The target is trehalose-6-phosphate synthase from Niastella populi.

Target sequence: MDKRLFIVSSRLPITIDEENGVQPASGGLVTAINGYMRNSSQQQFSTVYWAGVPGCSKNTWSEKAENNIDPNFTYLPVFIKPAQYSGYYNGHANSLLWPLFHYFPSYAEYNADHYEQYGQVNVHFANTLLKHLLPGDTVWIHDYHLLALPQLLRNEMPEITIGFFLHIPFPSYEIFRLLPRS

Starting minibinder sequence: MRREKYYGVLIFDSGGNSDDVEELLYDFAAIVAIEKEEEDGLKLKSVRIVPISDNKIVVIIEFER

Predicted starting complex, target first:
Amino acid sequence: MDKRLFIVSSRLPITIDEENGVQPASGGLVTAINGYMRNSSQQQFSTVYWAGVPGCSKNTWSEKAENNIDPNFTYLPVFIKPAQYSGYYNGHANSLLWPLFHYFPSYAEYNADHYEQYGQVNVHFANTLLKHLLPGDTVWIHDYHLLALPQLLRNEMPEITIGFFLHIPFPSYEIFRLLPRS
Amino acid sequence: MRREKYYGVLIFDSGGNSDDVEELLYDFAAIVAIEKEEEDGLKLKSVRIVPISDNKIVVIIEFER
């Protein structure tokens, strides 16, 4: 059976320019995954998707990016309004979760509107992925911007494999236990 | 002068899919190790696989600068 991998990050590893279209973003993760796909004689996946916020409007995506197919990845853009993204990313993720993960709990700030926006964005990611996911697929979710996504996907897709990775220092198991449940 | 320790945490929920899960865990850990070396100059020190339940596994990846 063909195995499929869905990489999920808050942002797609691309830059979209009005003049030049899709430009690959530099980054260790995209480089490491390309190396895995090139050098593995028995790599498990025949198809790799990458889901995330593209950093442009839906209209710009359709005009400049949709036809620029990456040889290694099929991109799944998640379109989020700028204000909702700001509350999710700058608010809940970076003003609450980042200080907690880095042992600075006194700097953590809770805001109910940002928490709601964080949840809504995670639901939007889930809905985008669920249009494509099939039983037996593997989803690999990256970083604390998407902590609710594993549970949202599991609620709808009992037979997928879900991996989740935190790209920040995690100096003790005890701080991890303080997080809100998924 | 003092080396600081850095950790990455990879959590898997297999959903009852047992085939090749161990190979997948090592593949993902290797990918992360390459990323951390390239972006942050961190060297892989250890990988620990901690089964939590029938379907859930935590992989603790230790790095050093």

All structures here are computed, and every change in binding is a prediction rather than a measurement.

What does p.Ile11Arg + p.Phe12Tyr do to the binder's first strand? The modelled interaction gets weaker. Arg11 keeps the backbone hydrogen bond to target Phe164, but the ring at position 12, now bearing a hydroxyl, moves from target Gly163 to Thr161. Binder Leu10 and Lys36 also lose target Phe165, so the more polar pair may disturb the side-chain fit.

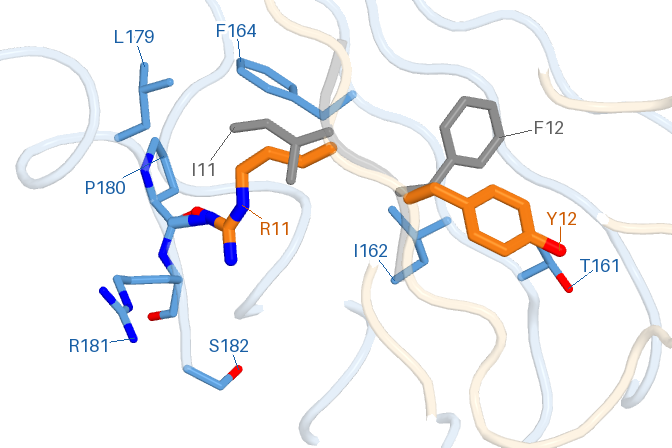
The site of p.Ile11Arg + p.Phe12Tyr, with old side chains gray, new ones orange and target residues, including Thr161 and Phe164, blue. The close-ups each come from a single predicted structure, whose polar contacts are dashed; the text follows the consensus of the predictions, so the two can differ.

How does the starting design take p.Leu10Pro + p.Asp19Gln? This variant ranks far lower. Binder Leu10 lies against target Trp140 and Phe165, whereas proline reaches only Phe165. Proline also lacks a backbone NH and suits strands poorly, a likely cost that a new hydrogen bond from loop residue Gln19 to target Thr161 does not repay.

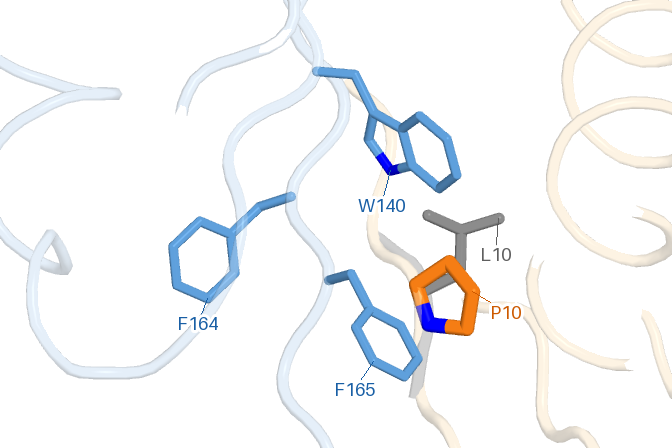
The replacement p.Leu10Pro beside target Trp140, Phe164 and Phe165.

What about p.Asp13Glu + p.Val32Ala, in the binder's strand and helix respectively? Predicted binding weakens. Glu13 preserves the salt bridge to target Arg154 and the backbone bonds, while Ala32 keeps target Phe165 but loses Trp140. Reduced hydrophobic cover is a plausible cause, though neither replacement is tested alone.

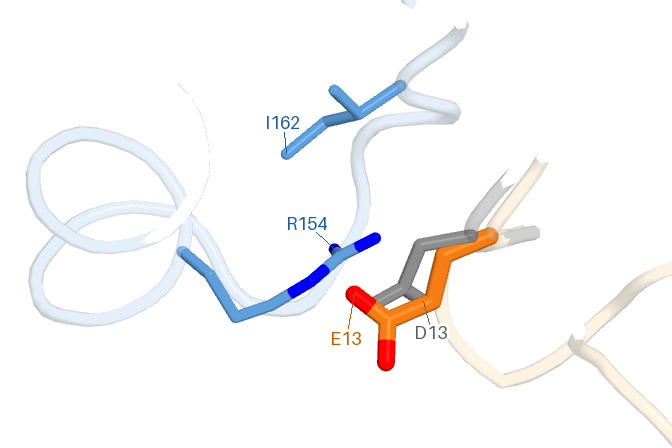
The replacement p.Asp13Glu with target Arg154 and Ile162.

What follows from p.Ile11Ala + p.Phe28Ala? The design ranks lower. Binder Ala11 still pairs with the backbone of target Phe164. On the helix, Phe28 spans target Leu5, Thr138 and Trp140, but alanine touches only Trp140 and Phe165. Binder Leu10 loses Trp140 too, suggesting that the large ring supports a shared hydrophobic cluster.

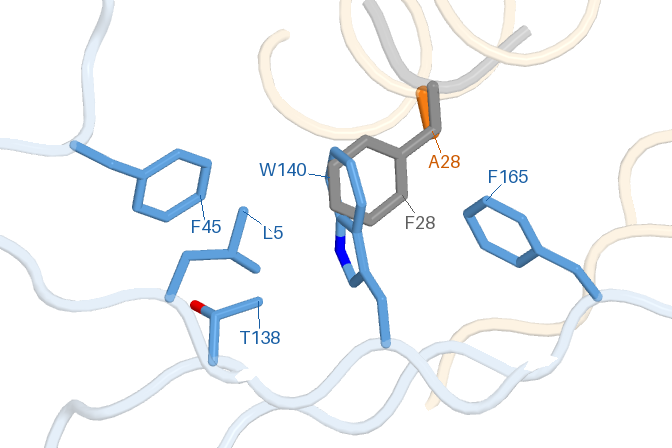
The replacement p.Phe28Ala among target Leu5, Thr138, Trp140 and Phe165.

Where does p.Leu10Met + p.Asn17Tyr leave the binder? The modelled interaction is about unchanged. Methionine, flexible and nonpolar, takes over leucine's contacts with target Trp140 and Phe165. In the loop, Tyr17 gives up asparagine's hydrogen bonds to target Thr161 and the Glu159 backbone. Those bonds seem dispensable, unless the two replacements offset each other.

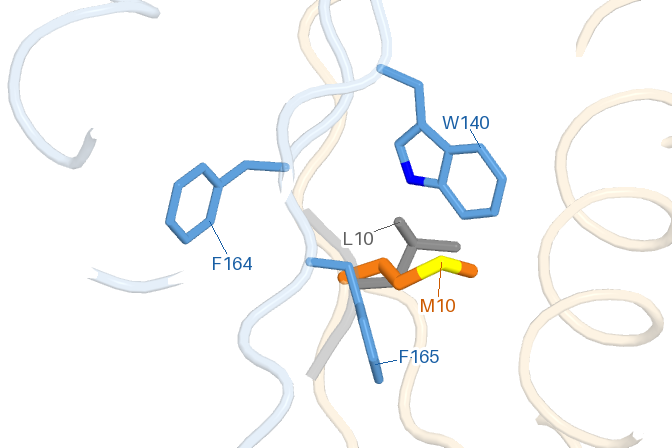
The replacement p.Leu10Met next to target Trp140 and Phe165.

How does p.Glu4Arg + p.Phe28Gly compare with the starting design? It ranks much lower. Binder position 4 makes no lasting target contact with either charge. Gly28 only grazes target Trp140, the binder shifts position, and its Leu10 and Ile31 lose target Trp140 and Ala32 respectively. Glycine probably both leaves a cavity and loosens the helix.

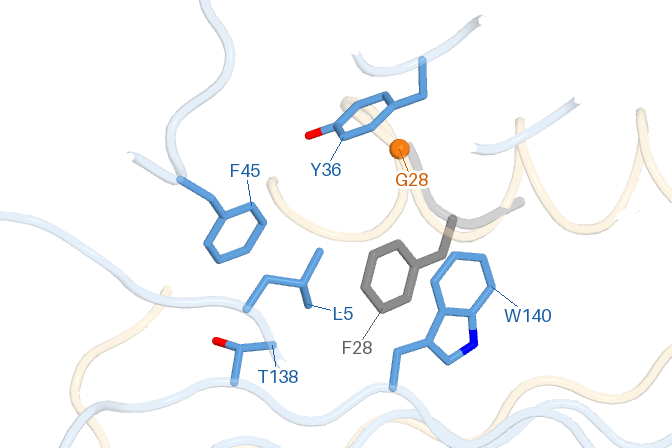
The replacement p.Phe28Gly facing target Leu5, Thr138 and Trp140.

What happens with p.Glu35Ser + p.Glu38Lys, further along the binder's helix? The modelled interaction gets stronger, and this variant becomes the running best. Glu35 touches target Gly28 and Leu29 and hydrogen-bonds to His167; the shorter serine stays by Gly28 and bonds to the Leu29 backbone instead. Lys38 settles against target Thr31, which glutamate only brushes. A closer fit or the removal of negative charge could explain the gain, and the credit belongs to the pair.

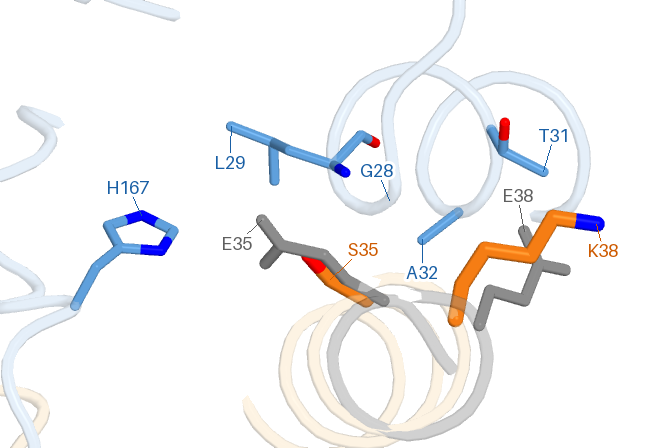
The pair p.Glu35Ser + p.Glu38Lys near target Gly28, Leu29, Thr31 and His167.

With those carried forward, what comes of p.Ile11Glu + p.Val32Lys? The variant ranks far below the running best, and its placement on the target is too uncertain to read contacts from. Binder Ile11 belongs to the pairing strand, and Val32 rests on target Trp140 and Phe165. Putting charges into these nonpolar positions, especially against the aromatic rings, is a likely explanation.

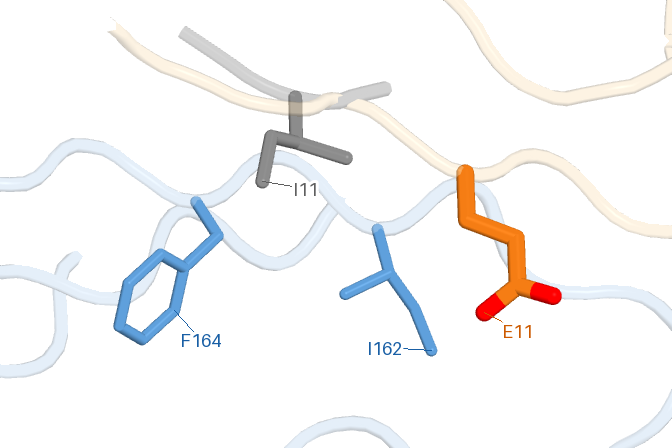
The replacement p.Ile11Glu, laid onto the running best's pose, by target Ile162 and Phe164.

What is the effect of p.Ser14Gly + p.Phe28Ala? Predicted binding weakens sharply. In the binder's loop, Gly14 loses a hydrogen bond to target Thr161. Ala28 keeps only target Trp140, and binder Leu10 again lets go of that residue. The missing ring is a recurring suspect, and extra loop flexibility may add to the damage.

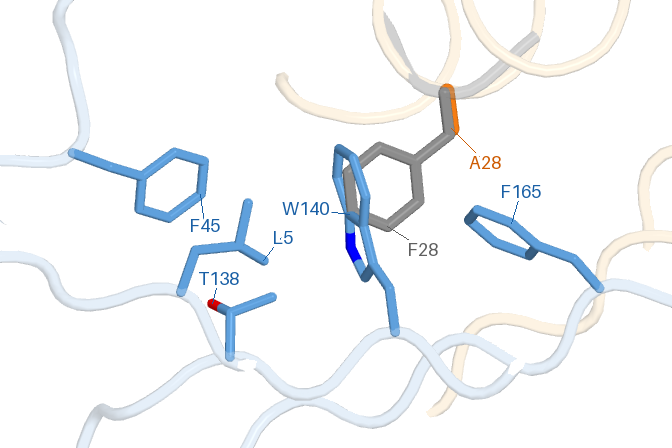
The replacement p.Phe28Ala with target Leu5, Phe45, Thr138 and Trp140.

How does the running best respond to p.Val9Leu + p.Val32Met? Its rank stays much the same. Binder Leu9 keeps the backbone bond to target Leu166 and reaches Ile168, while Met32 adds target Leu29 to Trp140 and Phe165. Meanwhile binder Asn17 loses its hydrogen bonds and Phe28 loses target Leu5. Larger nonpolar side chains appear to fit without a net benefit, so the valines stay.

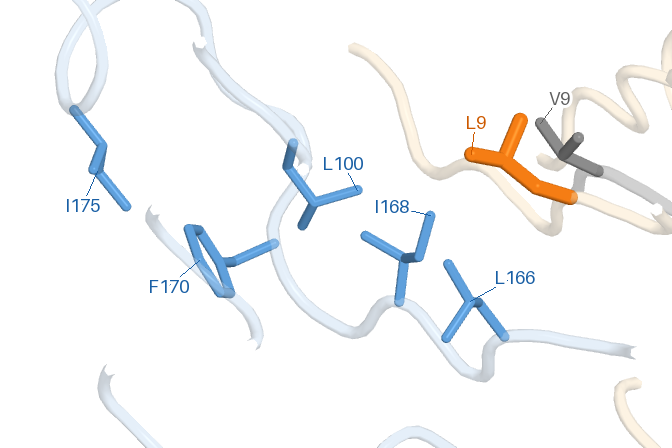
The replacement p.Val9Leu beside target Leu166, Ile168 and Ile175.

What does p.Ser35Glu + p.Lys36Glu do on the binder's helix? The modelled interaction becomes much weaker. Glu35 trades serine's bond to the target Leu29 backbone for one to His142. Glu36 touches target His167 but loses lysine's hydrogen bond to its backbone, as expected of a side chain that cannot normally donate one. Neighboring acids may also repel each other, although the pair's contributions cannot be separated.

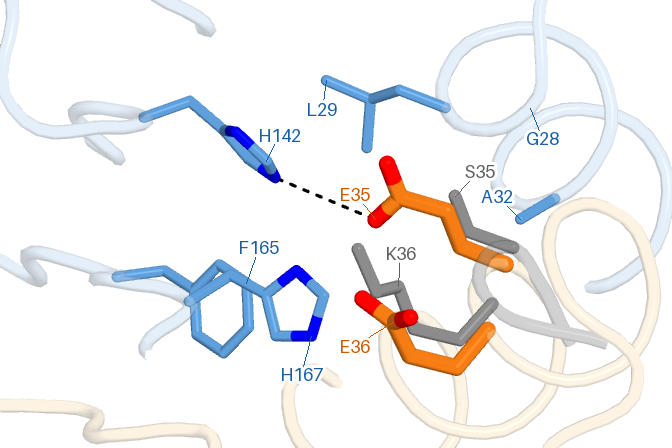
The pair p.Ser35Glu + p.Lys36Glu near target Leu29, His142 and His167.

Where does p.Asp13Ile + p.Phe28Ile fall? It ranks far lower. Binder Ile13 retains the backbone bonds to target Arg154 and Ile162 but cannot form the salt bridge. Ile28 holds target Trp140 while losing Leu5 and Thr138. Both losses could matter, and a branched aliphatic side chain does not seem to reproduce the ring's reach.

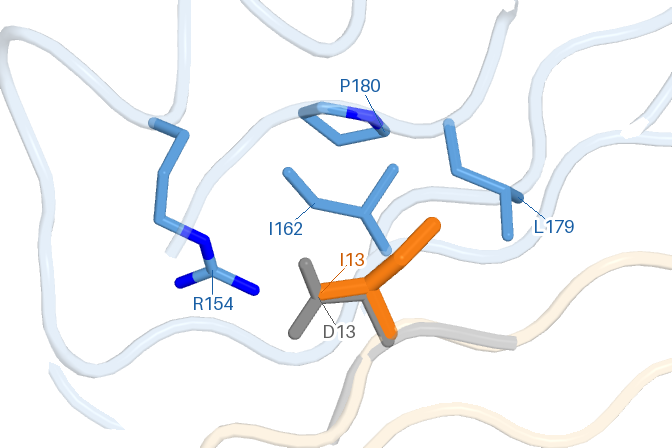
The replacement p.Asp13Ile with target Arg154, Ile162 and Pro180.

What results from p.Phe28Ala + p.Glu39Asp? The predicted interaction weakens. Binder Ala28 is again left with only target Trp140. Asp39 keeps the hydrogen bond to the target Gly28 backbone but loses glutamate's snug fit against Gly27 and Gly28. Alanine at 28 has now ranked lower with different partners, which points toward the lost ring as a common cause.

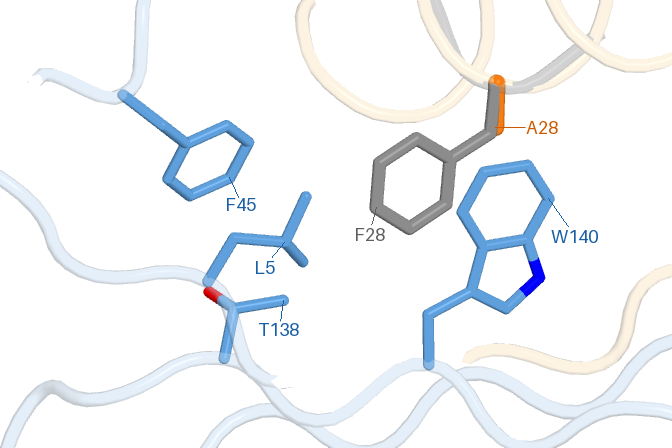
The replacement p.Phe28Ala opposite target Leu5, Thr138 and Trp140.

How does p.Tyr6Asp + p.Ser18Pro fare? It ranks higher and takes over as the running best. At the start of the binder's strand, Tyr6 leans on target Pro169, whereas aspartate hydrogen-bonds to His167. Binder Val9 gains target Ile175, and Ile11 gains Leu178 and Leu179, although some polar contacts in the binder's loop disappear. Position 18 has no persistent target contact before or after, so any help from proline is presumably indirect, perhaps through stiffening the loop.

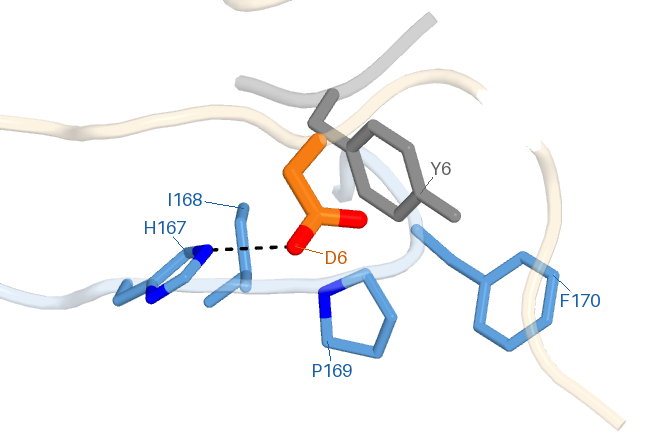
The replacement p.Tyr6Asp beside target His167 and Pro169.

Building on that design, what does p.Gly8Met + p.Leu42Asn bring? Modelled binding is far weaker. On the binder's strand, Met8 presses against target Phe165 and His167, where glycine makes only slight contact. However, binder Asp6 loses His167 and Tyr7 loses its backbone bond to target Ile168, suggesting that the added bulk pries the strands apart. In the loop, Asn42 also forfeits leucine's faint contact with target His167.

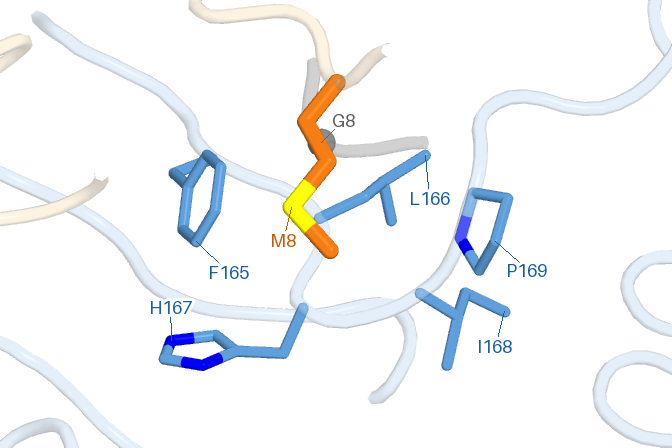
The replacement p.Gly8Met against target Phe165 and His167.

The overall best design carries p.Tyr6Asp + p.Ser18Pro + p.Glu35Ser + p.Glu38Lys. It ranks above the starting design, and its interface is predicted with confidence.

Final sequence: MRREKDYGVLIFDSGGNPDDVEELLYDFAAIVAISKEKEDGLKLKSVRIVPISDNKIVVIIEFER

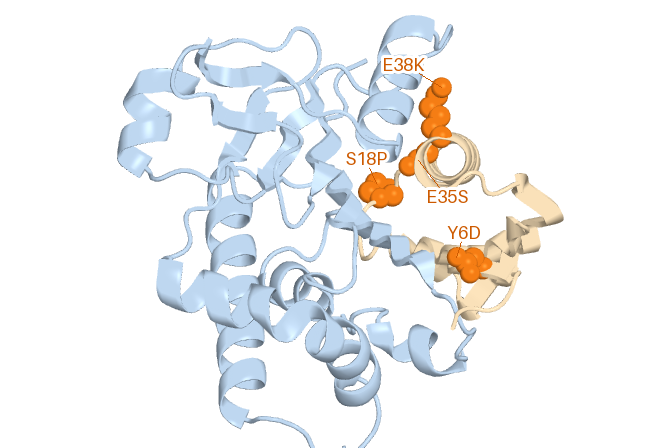
The whole final complex, with the target pale blue, the binder pale orange and side chains that differ from the start as orange spheres.

The predictions favor a binder that extends the target's sheet, with binder residues 7, 9, 11 and 13 pairing with the backbones of target Ile168, Leu166, Phe164 and Ile162. Along that strand they favor nonpolar side chains at 9 and 11 toward target Ile175, Leu178 and Leu179, an acid at 13 for target Arg154, aspartate at 6 for target His167, and glycine at 8.

Target Trp140 and Phe165 appear to need hydrophobic cover: leucine or methionine at binder position 10, valine or methionine at 32, and phenylalanine at 28, alongside Ile31. Every variant that replaces Phe28 ranks lower, although its ring contacts only Trp140 in the final model. Further along the helix, the favored set is Ser35 by the target Leu29 backbone, Lys36 by target His167 and Lys38 against target Thr31.

Since all replacements come in pairs, the warnings are inferences: the models argue against proline at binder position 10, bulk at 8, charges at 11 or 32, acids at 35 and 36 together, and smaller side chains at 28.